Researcher: The target is the ERCC4 domain-containing protein from Staphylothermus marinus: MGFCDYIVSVDEYFVGVERKTPSDFANSVIDNRVFNQAYMLSIIFPRSYILIEGFMFEAQAFSNFPRRAYIGALVSLSLKTAPHGQRGSVSIISVETKSDVITFLELLNKQLEEKDFTNL

The starting binder is a nanobody: EVQLVESGGGQVETGGSLRLSCQASGSTDDIDALAWFRQRPGKEREFVATIAVEDGGTTYGSSVKGRFTISRDNAKSTVYLQMNSLKPEDTAVYYCYARTELLASWGQGTQVTVSS

How does it sit?

Modeller: The structures and binding effects here are all computed estimates, not measurements. Numbering runs sequentially along each chain, without an antibody scheme.

The binder's Ala33, Phe47, Thr50, Ala52 and Thr59 cover a target helix bearing Met40, Ile43 and Ile44. From CDR3, Tyr97 and Arg99 hydrogen-bond to that helix's backbone, while Leu103 and Ala104 lie along target residues Glu12 to Phe14. Binder Asp32, Val53 and Glu54 meet the target's loop residue Gln86.

Researcher: What are D30S and A52I together likely to do to binding?

Modeller: Likely enhance it, so this mutant becomes the running best. Binder position 30 makes no lasting contact either way. In CDR2, Ile52 rests on target Ile43 as alanine did, plausibly covering it better with a larger hydrophobic side chain. Binder Phe37 gains contacts, though Glu54 loses its salt bridge to target Arg87. Neither mutation can be credited alone.

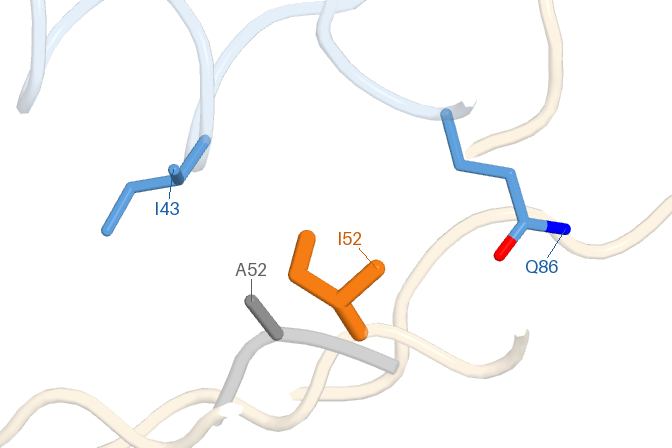
A52I near target Ile43 and Gln86, with the old side chain gray, the new one orange and target residues blue. The close-ups each come from a single predicted structure, whose polar contacts are dashed; the discussion ignores those that don't recur across predictions.

Researcher: Can L103I be regarded as beneficial for engaging the target?

Modeller: No, it is predicted to be detrimental. Both side chains at this CDR3 position lie against target Glu12 and Tyr13, so the contacts don't explain the loss. Isoleucine's branch near the backbone may suit the loop less well.

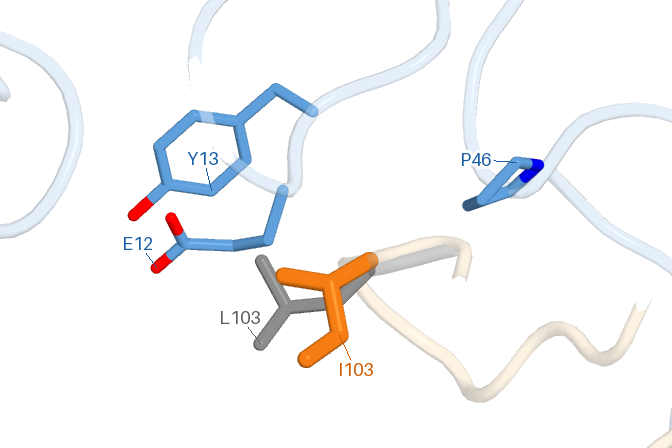
L103I beside target Glu12, Tyr13 and Pro46.

Researcher: Would you keep or drop the mutant with D32L and E54S?

Modeller: Drop it; predicted binding suffers badly. Binder Asp32 in CDR1 and Glu54 in CDR2 both hydrogen-bond to target Gln86, and the mutant cannot be placed reliably. Losing polar contacts with that loop may be the cause, but the two mutations aren't separated here.

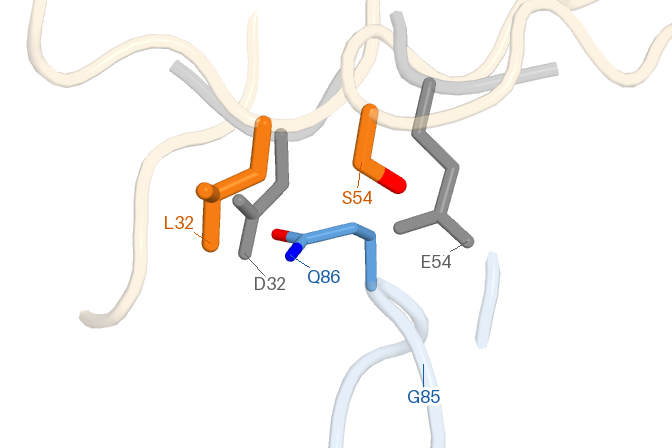
D32L and E54S with target Gly85 and Gln86.

Researcher: Explain briefly how Y97F changes binding.

Modeller: It sharply erodes predicted binding. Binder Tyr97 sits against target Phe14 and Ile44 and hydrogen-bonds to the Ile44 backbone. Phenylalanine keeps the ring without the hydroxyl, and no dependable arrangement emerges, suggesting that this bond helps anchor CDR3.

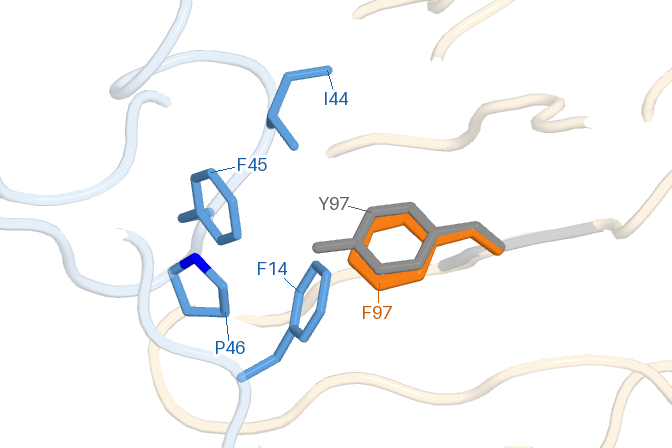
Y97F overlaid on the earlier design's pose, with target Phe14, Ile44, Phe45 and Pro46.

Researcher: What's E101Q likely to do?

Modeller: Likely enhance binding, and it joins D30S and A52I in the running best. This CDR3 residue only grazes target Pro46 before and after, so contacts offer no explanation. Removing a negative charge at the interface's edge might help.

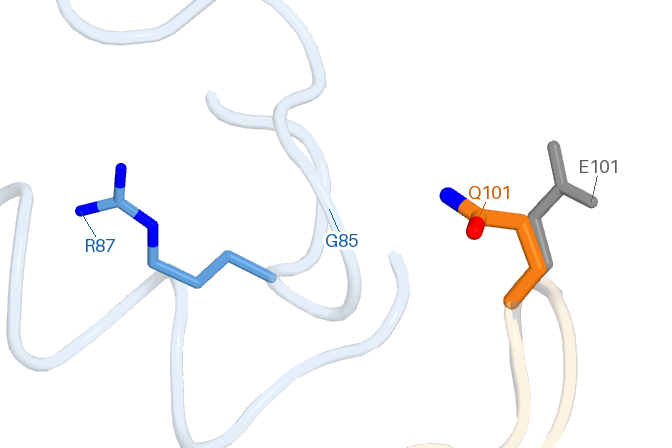
E101Q near target Gly85 and Arg87.

Researcher: Can D32L with Y97W be considered beneficial?

Modeller: No, the pair is predicted to be highly detrimental. Leucine cannot make binder Asp32's side-chain hydrogen bond to target Gln86, and tryptophan must fit where Tyr97 meets target Phe14 and Ile44. The mutant's placement is too uncertain to show which change matters.

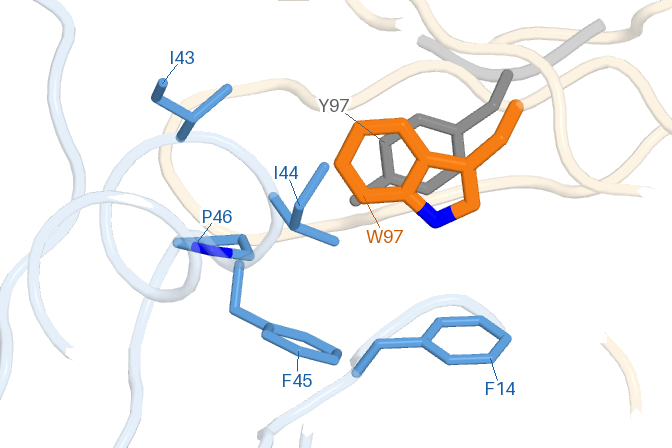
Y97W among target Phe14, Ile43, Ile44, Phe45 and Pro46.

Researcher: Would you keep D32L, E54S and L103F together?

Modeller: Drop them; modelled binding suffers. Binder Phe103 retains leucine's contacts with target Glu12 and Tyr13. Binder Leu32 still touches target Gln86 and Ser54 brushes it, but neither hydrogen-bonds to it. Those losses may outweigh new packing elsewhere on target Ile44.

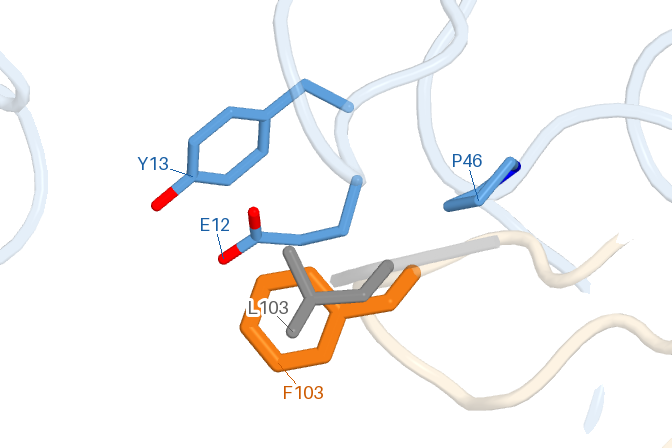
L103F beside target Glu12, Tyr13 and Pro46.

Researcher: How do A33T and E54S change binding?

Modeller: They leave predicted binding about as is, so the running best stands. In CDR1, Ala33 hardly reaches target Ile43, whereas threonine packs against it and hydrogen-bonds to its backbone. Binder Ser54 bonds to target Gln86, but Glu54's packing and Asp32's hydrogen bond there disappear. Gains and losses may cancel.

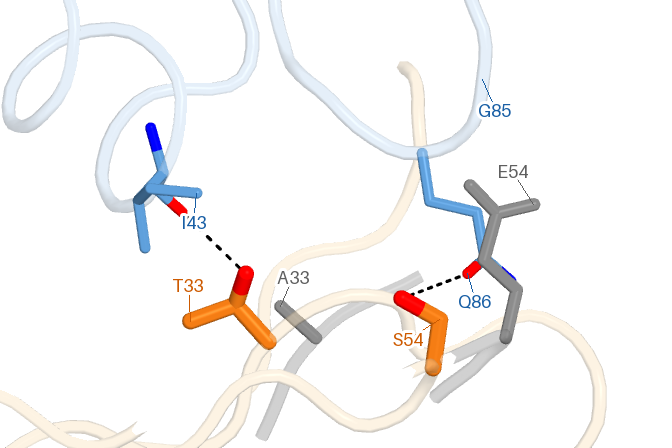
A33T and E54S with target Ile43, Gly85 and Gln86.

Researcher: What's Y97W alone likely to do?

Modeller: Likely diminish binding greatly. Binder Tyr97's contact with target Phe14 and bond to the Ile44 backbone give way to an uncertain pose. Tryptophan can also donate a hydrogen bond, but its larger ring may not settle in these surroundings.

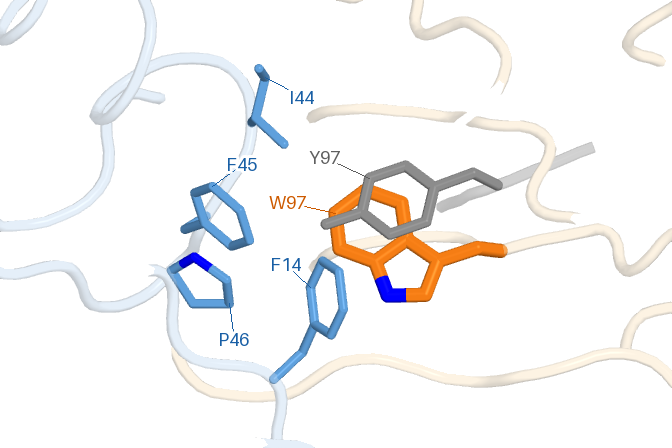
Y97W with target Phe14, Ile44, Phe45 and Pro46.

Researcher: Are T100F and S105R beneficial for engagement?

Modeller: No, they are computed to be strongly detrimental. In CDR3, Arg105 turns serine's faint contact with target Glu12 into a salt bridge, while Phe100 loses threonine's light touch on target Pro46. Binder Asp32, Ile52 and Glu54 lose contacts with target Gly85 and Gln86, so the salt bridge apparently cannot offset disruption elsewhere.

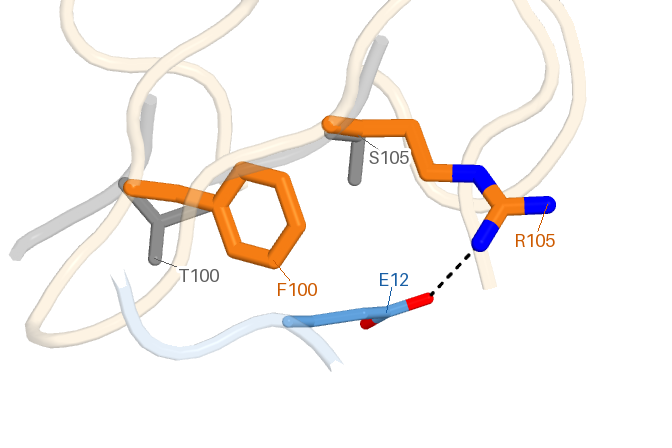
T100F and S105R with target Glu12.

Researcher: Keep or drop the mutant with T59E, R99L and S105R?

Modeller: Drop it; expected binding suffers severely, and no trustworthy pose remains. Binder Arg99 hydrogen-bonds to the target backbone at Ser42, Ile43 and Gln86, which leucine's side chain cannot do. T59E puts a charge where threonine meets the hydrophobic target residues Met40 and Ile43. Either could be responsible, and S105R isn't cleared.

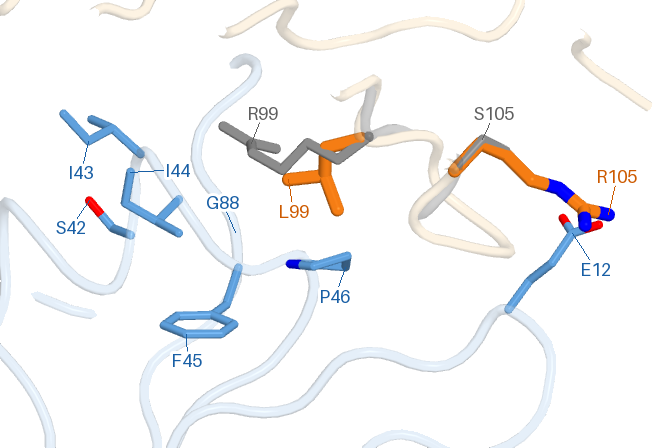
R99L and S105R overlaid on the earlier design's pose, with target Glu12, Ser42 to Pro46, and Gly88.

Researcher: How do D32L, V53T and E54S change binding?

Modeller: They erode it heavily in the prediction. All three positions face target Gln86. Binder Ser54 hydrogen-bonds to it, but Leu32 only packs there, and Thr53 loses valine's backbone bond. The hold on that loop seems looser, though no single mutation can be blamed.

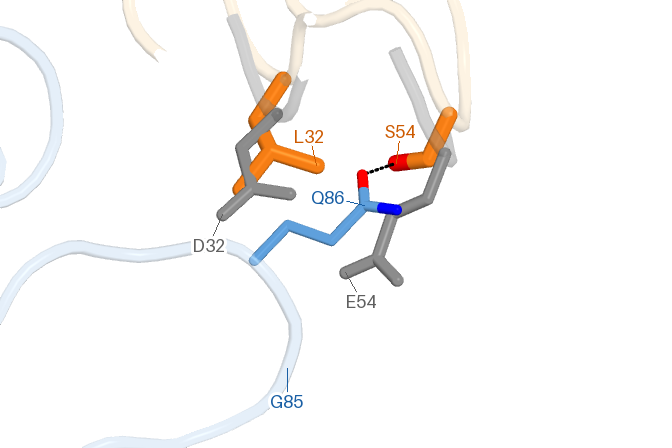
D32L and E54S beside target Gly85 and Gln86.

Researcher: What's D32L likely to do by itself?

Modeller: Likely diminish binding greatly. Leucine stays against target Gln86 without aspartate's hydrogen bond, and binder Ile52 and Val53 lose their contacts with Gln86 too. In this setting, Asp32 may help align CDR2 with the target loop.

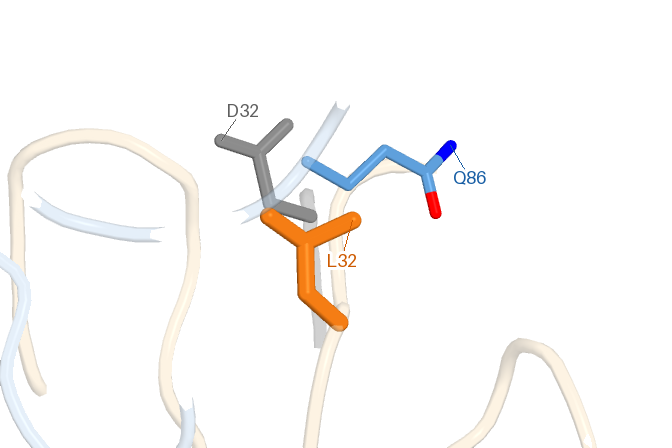
D32L beside target Gln86.

Researcher: Can D32Y with T50F be regarded as beneficial?

Modeller: No, it is predicted to be very detrimental. Binder Asp32 bonds to target Gln86, and Thr50 in CDR2 lies against target Ile43. Aromatic rings might crowd these sites, but the mutant has no reliable placement to confirm that.

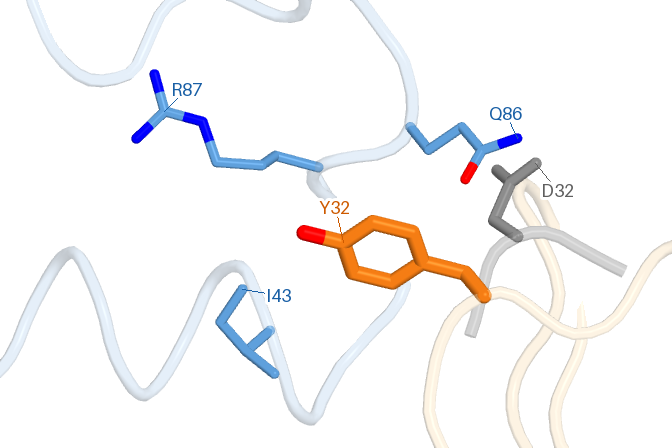
D32Y near target Ile43, Gln86 and Arg87.

Researcher: Would you keep T100L?

Modeller: Drop it; predicted binding suffers greatly. Binder Thr100 only skims target Pro46, and leucine finds no stable contact. Elsewhere, binder Asp32 loses its bond to target Gln86, as in the mutant containing T100F. Threonine may therefore support CDR3's shape in a way that larger hydrophobic residues don't.

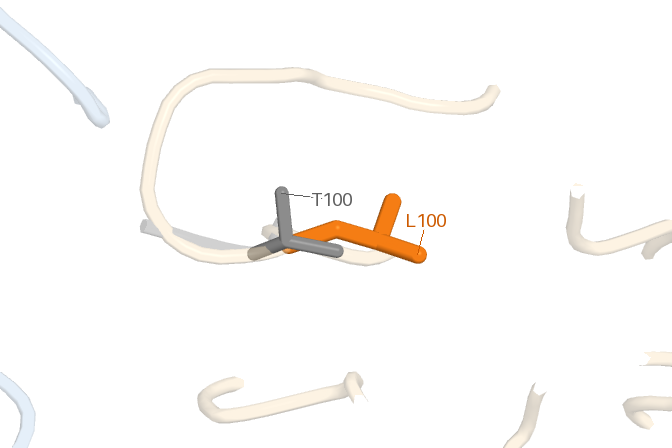
T100L, with no target residue close enough to be drawn.

Researcher: How do D32L, A33T and Y97W together change binding?

Modeller: They boost predicted binding, and all three enter the running best. Binder Trp97 keeps the hydrogen bond to the target's Ile44 backbone and extends its packing from Phe14 to Ile44 and Phe45. Binder Thr33 adds packing and a backbone bond at target Ile43, Leu32 rests on target Gln86 without a hydrogen bond, and binder Gln101 bonds to the target's Arg87 backbone.

D32L and Y97W fare far worse on the same background, singly or paired, so adding A33T makes the difference here. Threonine may seat the binder on the helix so that tryptophan fits.

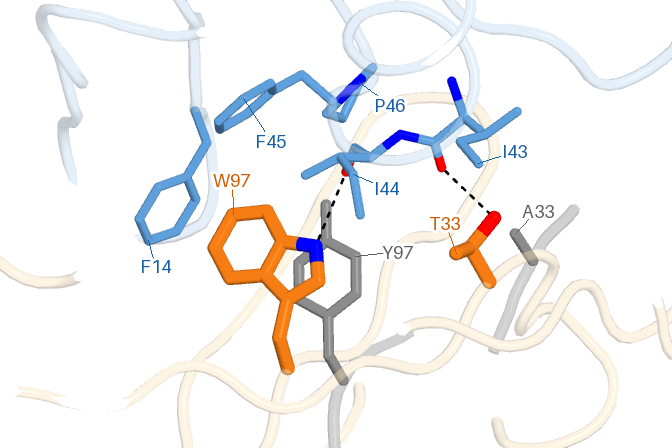
Y97W and A33T with target Phe14 and Ile43 to Pro46.

Researcher: What are S30R and E54S likely to do?

Modeller: Likely nothing much, so neither is carried forward. Binder position 30 still has no persistent target contact, and position 54 now only brushes target Gln86, whether it is glutamate or serine.

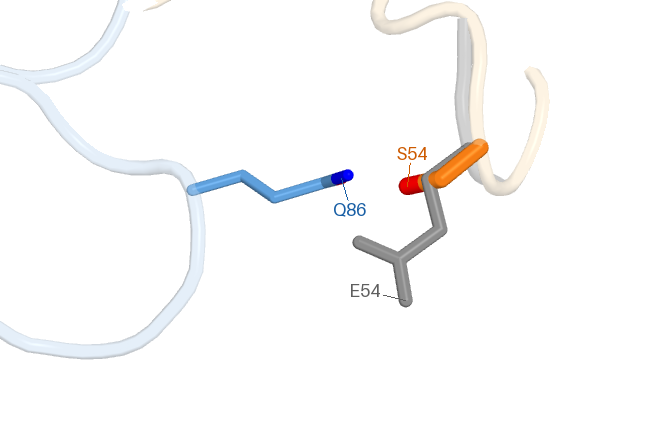
E54S near target Gln86.

Researcher: Is R99K beneficial for engagement?

Modeller: No, it is modelled as severely detrimental. Binder Arg99 lies across target Ile43 to Pro46 and hydrogen-bonds to the backbone of Ile43 and Gln86. Lysine keeps the charge but yields no convincing pose, suggesting that the site needs arginine's flat, donor-rich guanidinium group.

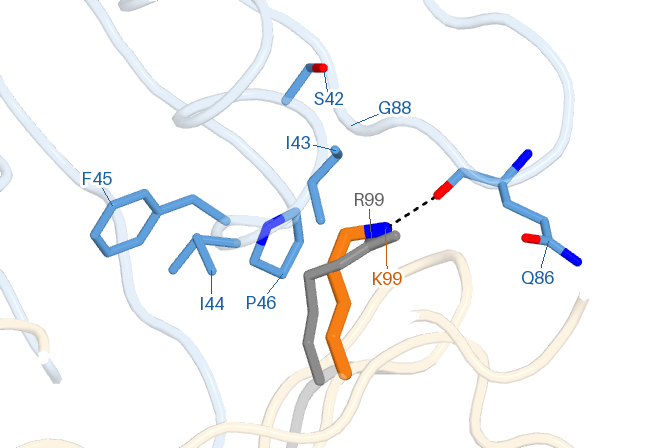
R99K with target Ser42 to Pro46, Gln86 and Gly88.

Researcher: Would you keep or drop E54S alone?

Modeller: Either way; predicted binding hardly shifts, and the running best retains Glu54. Both side chains make only glancing contact with target Gln86, so there seems little to gain or lose.

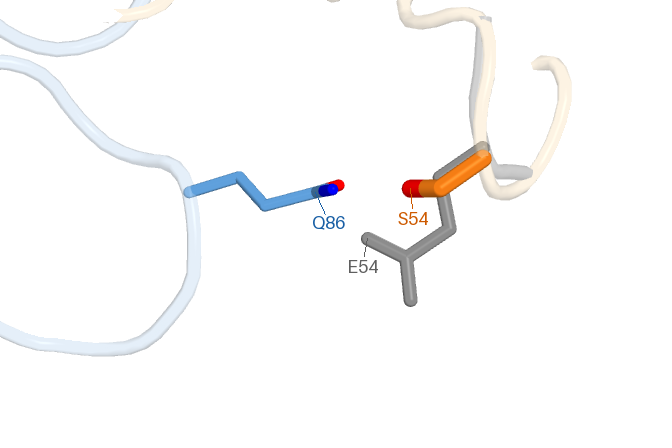
E54S beside target Gln86.

Researcher: Which design is best overall?

Modeller: The one carrying D30S, D32L, A33T, A52I, Y97W and E101Q. It has a confidently modelled interface and is predicted to bind far better than the start: EVQLVESGGGQVETGGSLRLSCQASGSTDSILTLAWFRQRPGKEREFVATIIVEDGGTTYGSSVKGRFTISRDNAKSTVYLQMNSLKPEDTAVYYCWARTQLLASWGQGTQVTVSS

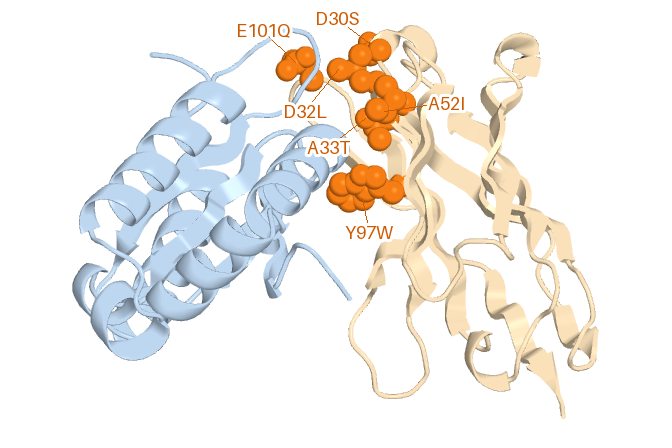
The whole final complex, with the target pale blue, the binder pale orange and side chains that differ from the start as orange spheres.

Researcher: What does this target want from a binder?

Modeller: The predictions favor hydrophobic cover over target Met40, Ile43, Ile44 and Phe14, combined with hydrogen bonds to the backbone at the helix's end. On the binder, that means arginine at 99, a small hydroxyl-bearing threonine at 33, and an aromatic hydrogen-bond donor at 97: tyrosine, or tryptophan when accompanied by Thr33 and Leu32. Binder Phe37, Phe47, Thr50, Ile52, Thr59 and Trp106 supply the surrounding packing, while Leu103 and Ala104 hold the target stretch around Glu12. Neutral glutamine is preferred to glutamate at binder position 101, and positions 30 and 54 tolerate the changes tried in the final setting.

The predictions disfavor lysine at binder position 99, phenylalanine at 97, isoleucine at 103 and bulky hydrophobic residues at 100. They also disfavor D32L or Y97W without Thr33, so those positions are best judged together.